Editing a minibinder against an exonuclease

The starting design is a helical minibinder of 90 residues that rests against its target, an exonuclease, mainly through helices 3 and 4, with helix 5 and the tail alongside. All structures and outcomes here are computed predictions, untested by experiment.

Target sequence: MTTTVGTMPLAAFDLETTGPDPLNDRIVTAHLTRIVTDEHGVTTTNGRNWLLDPGIDIPAGATEVHGITTEHAREHGQGYIHGYDEIRHQLEQAWSHGFAVVVFNAAFDLTMMDAEGIRLGRGQLRPGAVIDPYVIDKAFDQWRKGKRTLAAQCEVYRVRLDNAHEAEADAMAAARLAWKMLRHYDLTTATPAQLADSQARWYAEQQADFARYLRKLARKVDAPDEQGRTADEQRAELEARAAAITGEWPIGHASEQAAA

Starting design: DRRALLRSLYRRLEAGELTAEQQVDLLEQLVDELGFSLEAYELFMSAYREGNLTLMRVMLDDAYEDYEAYVEAEDAGDEEAARRYFSGRR

Folding the sequences together gives this model.
């Protein structure tokens, strides 16, 4: 075992998007920070931000999360296809240079990168080493209740988070969180492939649990909503959402339409 | 007493006299106390943004019932039952 995740330099990657559907929503911003330690033990960071014009409206709900309006992205964002190519290239370069890439809730971001690659004719994304603090936290501390957001996990693991909701600060915190988790849970000696296999299994179990939860909710819906959708319509929507969960990690349902 | 807190927060939400900022703050407090996962939180907030009060009520009632069942199983020392009630909310 020549390379283990405990010896790899870390990068952190994050997307902000038009919405929560990695197959149909689009990238609005991206951030990638690479963390490099030189031969003298001096740590430096190399961070890049992208703002893209997604070419579709950004719903108010998404703007409430990341602060970017449709008008701002149209006026100041770079062209979507060129921006995608730059982001993908930088991810691929990080992997080719031996970085493990920290992605919080990676199946969302990396499925979107994969699906966009297929849609734009760039092909499937082939990720290198990925570390997902959301998956690891749920796997090792499964009984802790509450949201497991980056901020919540930073509090639990005593990781400093300066200026929350700023892309570079969040990326640095995610990388520190991942570094600490690997040591805390004795994962540093895993190879990238071993950790990937473990995270994929943990994620599949976590998604199966959520699918069961959705089906439980469907059984409990017993009245129409305020928009006039019947109880049966709402139950069908929840069942469809449960059925759509495949549990694949770090790239989900960016599936083999290439066989066509 | 967490139960009294949860019931109080739920009644204030139902009263409907809160500003949008106050509603979001209250909803976040409720999700923290009821132990919503990230995925459950996103489903709940999507329902909130759509005005789907039926789903919000169902989710809150389910979480409160699961919380009570979980506490009862844990107090009884039945770790298997406690895990069973917990696993359906991730």

Residues numbered above 100 belong to the target, and all others named here belong to the binder. Binder L38, E39, A40 and M59 cover a patch formed by target Y134, F210, Y213 and L217. Binder D62, E65 and D66 face target K216 and K220, while R83 and F86 lie against the target loop carrying W143. Each variant is made from, and compared with, the template, meaning the best design so far.

1. Q: What happens with L43Y+V58K, in helices 3 and 4?

A: The variant ranks far lower and is set aside. Binder L43 only grazes the target, whereas tyrosine presses against F210, L214, L238 and R241. K58 trades valine's nonpolar contact with target K220 and V221 for a hydrogen bond to the K220 backbone and a salt bridge to D222. Nearby, binder T54 shifts its hydrogen bonding from P224 to E226. The new contacts may not repay the disturbed fit, though neither edit can be blamed alone.

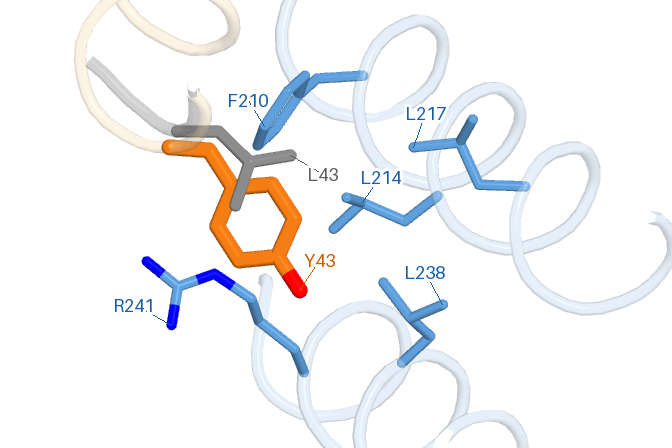
L43Y beside target F210, L214, L217, L238 and R241, with the old side chain gray, the new one orange and target residues blue. The close-ups each come from a single predicted structure, whose polar contacts are dashed; the text follows the consensus of the predictions, so the two can differ.

2. Q: How does E28D+L43R, in helices 2 and 3, fare?

A: It comes out far behind in the prediction, with no reliable placement on the target. In the template, binder E28 brushes target K147, and L43 brushes L214, L217 and R241. Arginine would bring positive charge beside leucines and another arginine, a plausible mismatch, although the shorter acid at 28 may also contribute.

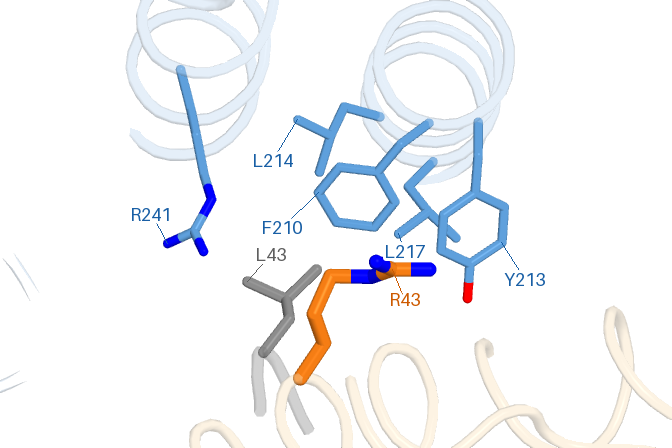
L43R overlaid on the template's pose, with target F210, Y213, L214, L217 and R241.

3. Q: What does D1S+L27I, at the N-terminus and in helix 2, do?

A: The ranking is about the same, so the template stays. Neither position keeps a consistent contact with the target before or after, which probably explains why removing a charge and reshaping a nonpolar side chain matter little.

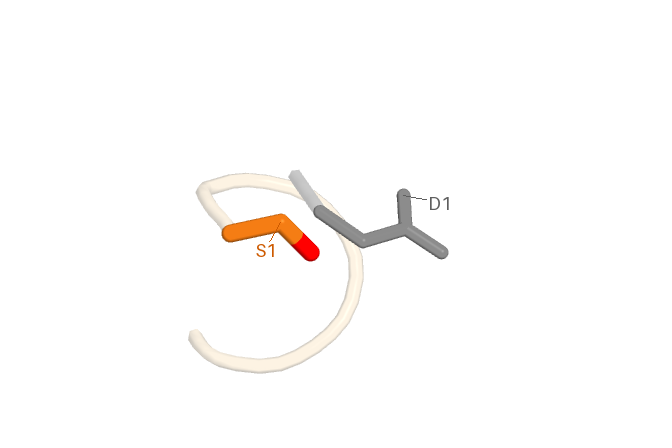
D1S, with no target residue near enough to draw.

4. Q: Where does N52V+F86D, in the loop before helix 4 and in helix 5, land?

A: It ranks far worse and has no dependable docked position. Binder N52 originally leans on target D225, and F86 on W143 and K145. Aspartate cannot supply a ring's broad nonpolar face, and valine is a less natural neighbour for an acid than asparagine. Either edit could be responsible, and neither is kept.

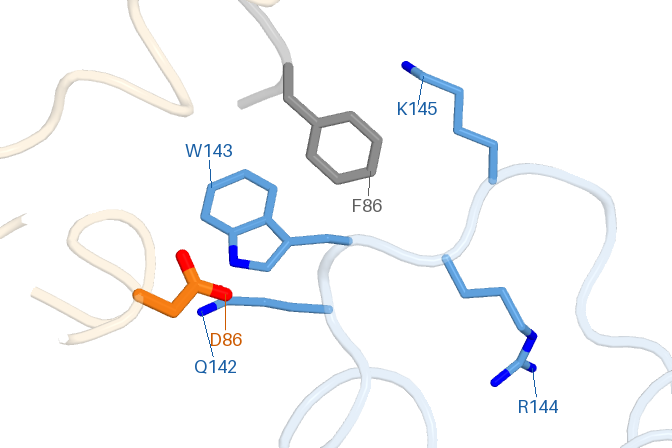
F86D overlaid on the template's pose, with target Q142, W143, R144 and K145.

5. Q: What follows from E28Q+Y41R, in helices 2 and 3?

A: Predicted affinity is roughly unchanged, and the template stands. Binder Y41 rests against target K147 and E28 just reaches it, while neither replacement holds a contact. These interactions seem dispensable in this pose.

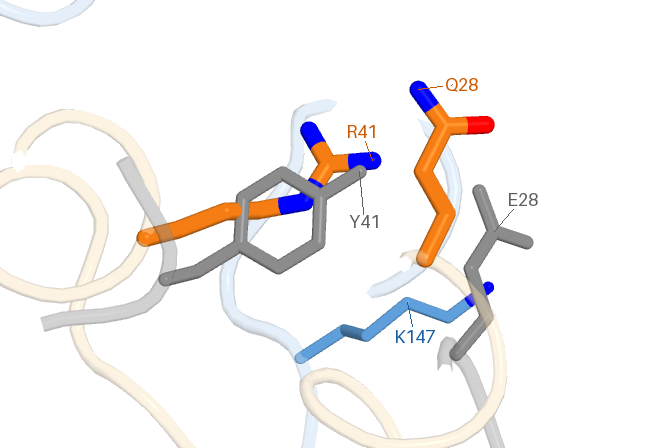
Y41R and E28Q with target K147.

6. Q: How does N52L+M59V, just before and within helix 4, compare?

A: It falls far behind in the prediction, and its pose is uncertain. In the template, binder N52 meets target D225, and M59 reaches Y213 and L217. Valine is shorter than methionine and less suited to a helix, so it may leave that patch uncovered. However, this variant shares with variant 4 a nonpolar replacement for N52, which could account for both results.

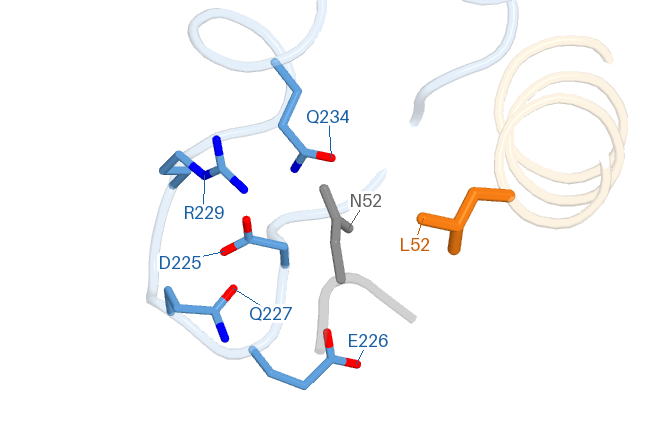
N52L overlaid on the template's pose, with target D225, E226, Q227, R229 and Q234.

7. Q: What is the effect of R57M+V58N, both in helix 4?

A: Predicted affinity decreases, so the edits are dropped. Methionine loses the salt bridge from binder R57 to target D222, and asparagine only skims K220 and V221, where valine sits snugly. Binder T54 again switches from P224 to E226. Together with variant 1, this suggests that position 58 prefers a nonpolar side chain, though it is never edited alone.

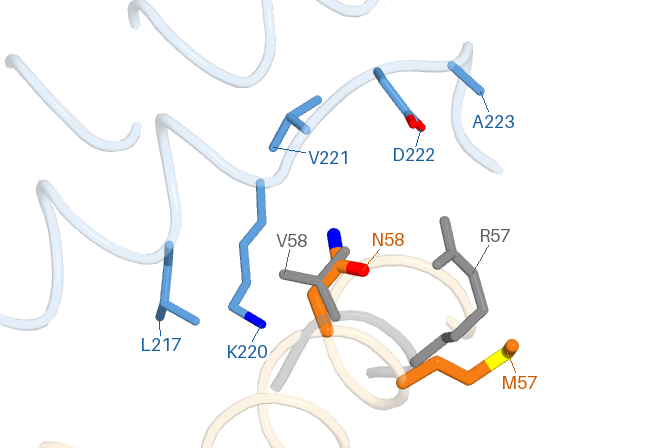
V58N and R57M with target L217, K220, V221, D222 and A223.

8. Q: What about D62P+F86W, in helices 4 and 5?

A: This pair ranks far lower. Binder D62 loses its salt bridges to target K216 and K220, and the bridge from E65 to K220 goes too. Proline removes the charge and probably distorts the helix. Tryptophan, although aromatic, does not retain the contacts of F86 with W143 and K145, so both sites may contribute.

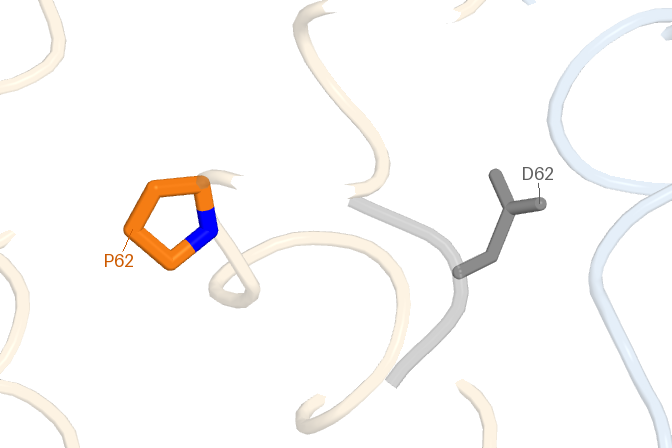
D62P with the earlier binder overlaid on the new pose and no target residue near enough to draw.

9. Q: How does A40F+L55E, in helices 3 and 4, turn out?

A: It ranks far worse, leaving the template in place. Phenylalanine keeps alanine's contact with target Y213 and adds F210, while binder L43 settles against F210 and L214. Position 55 stays marginal, with leucine near Q234 and L238 and glutamate near R229, L238 and R241. The contacts do not readily explain the drop; crowding at 40 or an unpaired charge at 55 is possible.

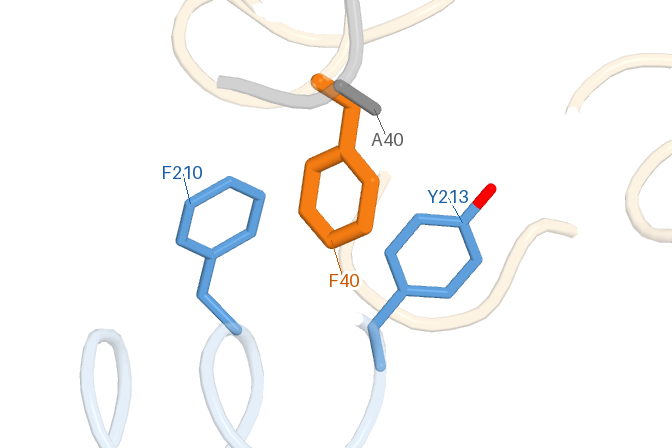
A40F with target F210 and Y213.

10. Q: What happens with G88N+R89N, both in the tail?

A: It comes out ahead in the prediction and becomes the template. Binder R89 lies against target Y213 but also near the like charge of K145, whereas neutral N89 lightly meets D209, F210 and Y213. Position 88 shifts its faint contact from D209 and Y213 to K145. The backbones of binder G35 and F86 gain hydrogen bonds to G146 and K145, respectively. These bonds may help, as may reduced repulsion, although binder R90 now approaches K145 instead.

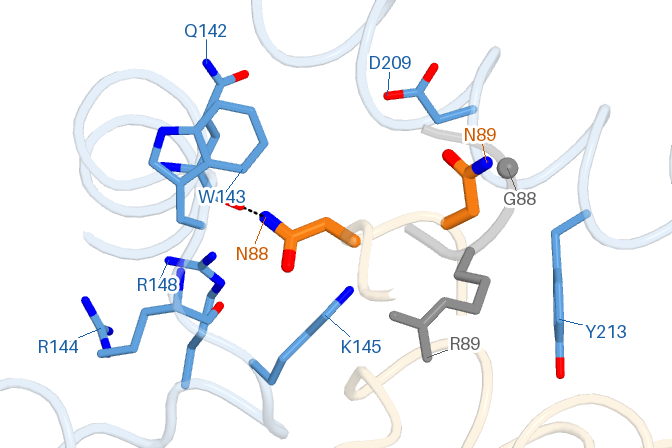
R89N and G88N with target residues including W143, K145, D209 and Y213.

11. Q: Where does E39L+L43N, both in helix 3, land?

A: Predicted affinity decreases sharply, and no trustworthy pose emerges. Leucine cannot reproduce the hydrogen bond from binder E39 to target Y134 or its salt bridge to K138. Asparagine at 43 meanwhile puts a polar group near L214 and L217. Both edits plausibly mismatch their surroundings, and neither carries forward.

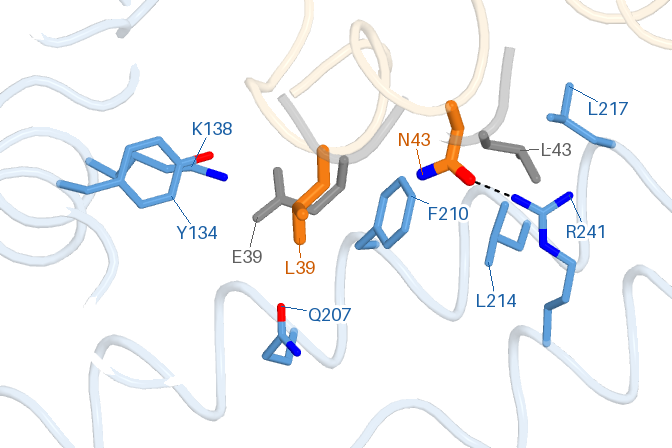
E39L and L43N with target Y134, K138, Q207, F210, L214, L217 and R241.

12. Q: How does L38W+R83Y, in helices 3 and 5, fare?

A: It ranks lower than the template. Tryptophan extends leucine's contact with target Y134 to F104, K147, R148 and T149, and tyrosine at 83 adds a hydrogen bond to its existing neighbour W143. Yet binder D32 loses a salt bridge to K147, and G35 and F36 lose backbone hydrogen bonds to G146 and K147. The added bulk may dislodge the binder from this target loop.

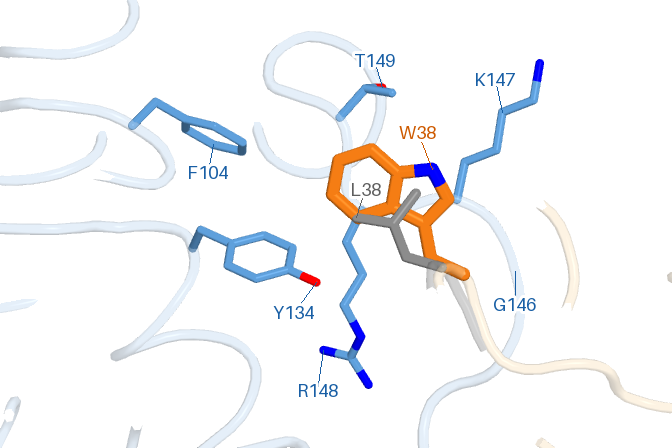
L38W with target F104, Y134 and G146 through T149, the earlier binder overlaid on the new pose.

13. Q: What does E39A+F86M, in helices 3 and 5, do?

A: The variant comes out behind in the prediction. Alanine still touches target F210 but gives up glutamate's polar links to Y134 and K138. Methionine stays against K145, without the backbone hydrogen bond that binder F86 makes. The lost polar bonds are a likely cost, though the two edits cannot be separated.

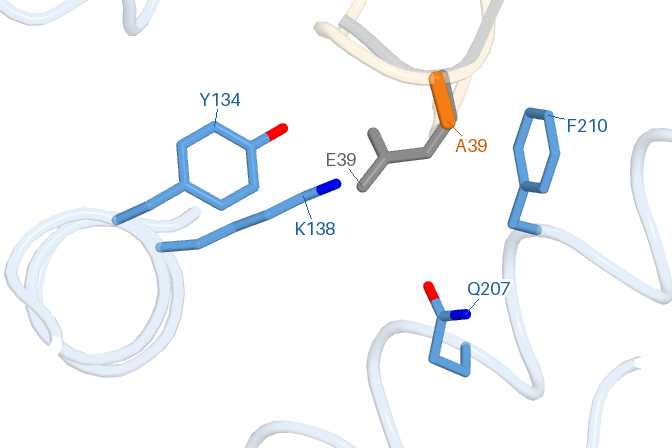
E39A with target Y134, K138, Q207 and F210.

14. Q: How does S87T+R90F, in helix 5 and the tail, compare?

A: It ranks about level and is not adopted. Threonine loses serine's glancing contact with target K145. Phenylalanine removes the positive charge near K145 and lies against K138 and D209 instead of Y213. Gains and losses may cancel, or these side chains may simply matter little.

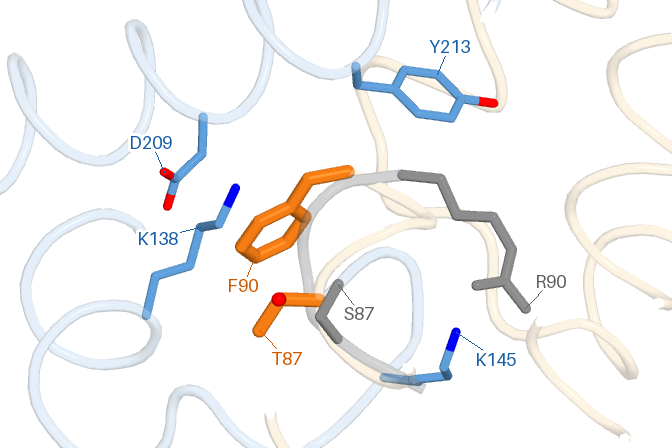
R90F and S87T with target K138, K145, D209 and Y213.

15. Q: What is the effect of E39Y+S87E, in helices 3 and 5?

A: Predicted affinity decreases, and the template holds. Tyrosine hydrogen bonds to target N105 and touches Q207 and F210, abandoning Y134 and K138. Glutamate at 87 meets W143, where serine only brushes K145. The backbone bonds from binder G35 and F36 disappear, as in variant 12, and D32 trades its K147 salt bridge for a hydrogen bond. A large ring seems a poor substitute for E39, though S87E may share the cost.

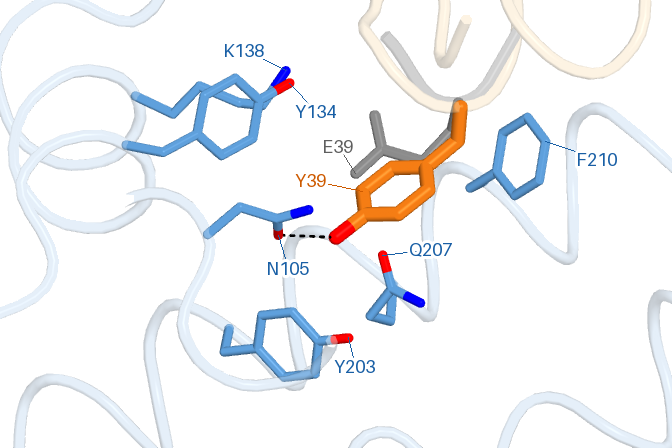
E39Y with target N105, Y134, K138, Y203, Q207 and F210.

16. Q: What follows from G35S+L53K, in the loop before helix 3 and in helix 4?

A: The variant ranks far higher and becomes the template. The pose shifts: serine loses glycine's backbone bond to target G146 and only grazes Q142, R144 and R148, while binder V31 takes up backbone pairing with G146. Binder E28 replaces D32 as the salt-bridge partner of K147, and the F36–K147 backbone bond and E39–K138 bridge are lost. Lysine at 53 rests against E226 as leucine does; its charge should suit that acidic loop, although no salt bridge appears. The gain may come from the overall reseating, and cannot be assigned to either edit.

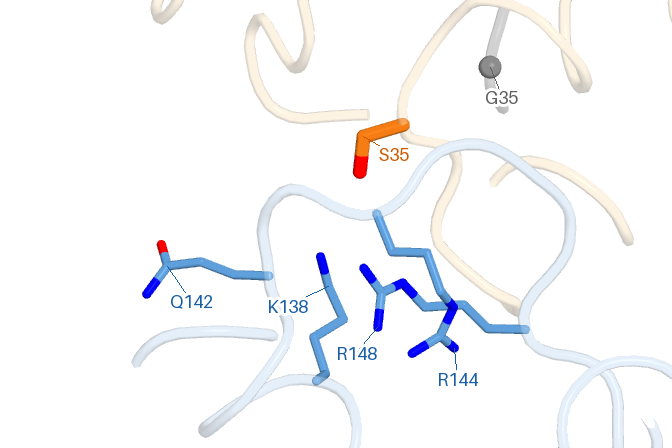
G35S with target K138, Q142, R144 and R148, the earlier binder overlaid on the new pose.

The best design overall carries G35S+L53K+G88N+R89N. It ranks far better than the start, and its interface is predicted with confidence.

Final design: DRRALLRSLYRRLEAGELTAEQQVDLLEQLVDELSFSLEAYELFMSAYREGNKTLMRVMLDDAYEDYEAYVEAEDAGDEEAARRYFSNNR

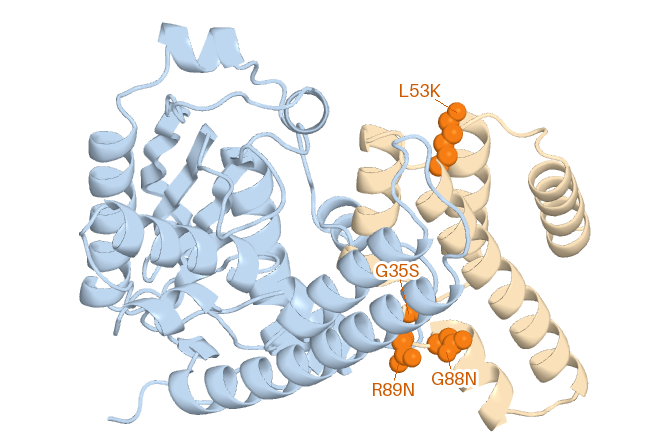
The final complex, with the target pale blue, the binder pale orange and side chains that differ from the start as orange spheres.

Against this target, the predictions favor modest nonpolar side chains at the centre: binder L38 against Y134, A40 and M59 against Y213, and V58 and M59 against L217. They favor glutamate at 39, hydrogen bonded to target Y134 and Q207, while its salt bridge to K138 appears expendable. Around this centre, acids meet the target's lysines, with binder D62, E65 and D66 facing K216 and K220, E28 facing K147, and E33 facing K145. Binder V31 and L34 pair through their backbones with target G146, F86 covers W143 through K145, and K53 and T54 meet the acidic loop around D225.

Because the edits come in pairs, advice on any single position is an inference. Still, the predictions favor keeping leucine at 43 and 55, asparagine at 52 and phenylalanine at 86, with neutral polar residues at 88 and 89. They argue against bulky rings at 38 through 40, polar side chains at 58, a shortened side chain at 59 and proline at 62. Matching the local chemistry and keeping backbone bonds to the target's G146 loop appear to count for more than adding contact.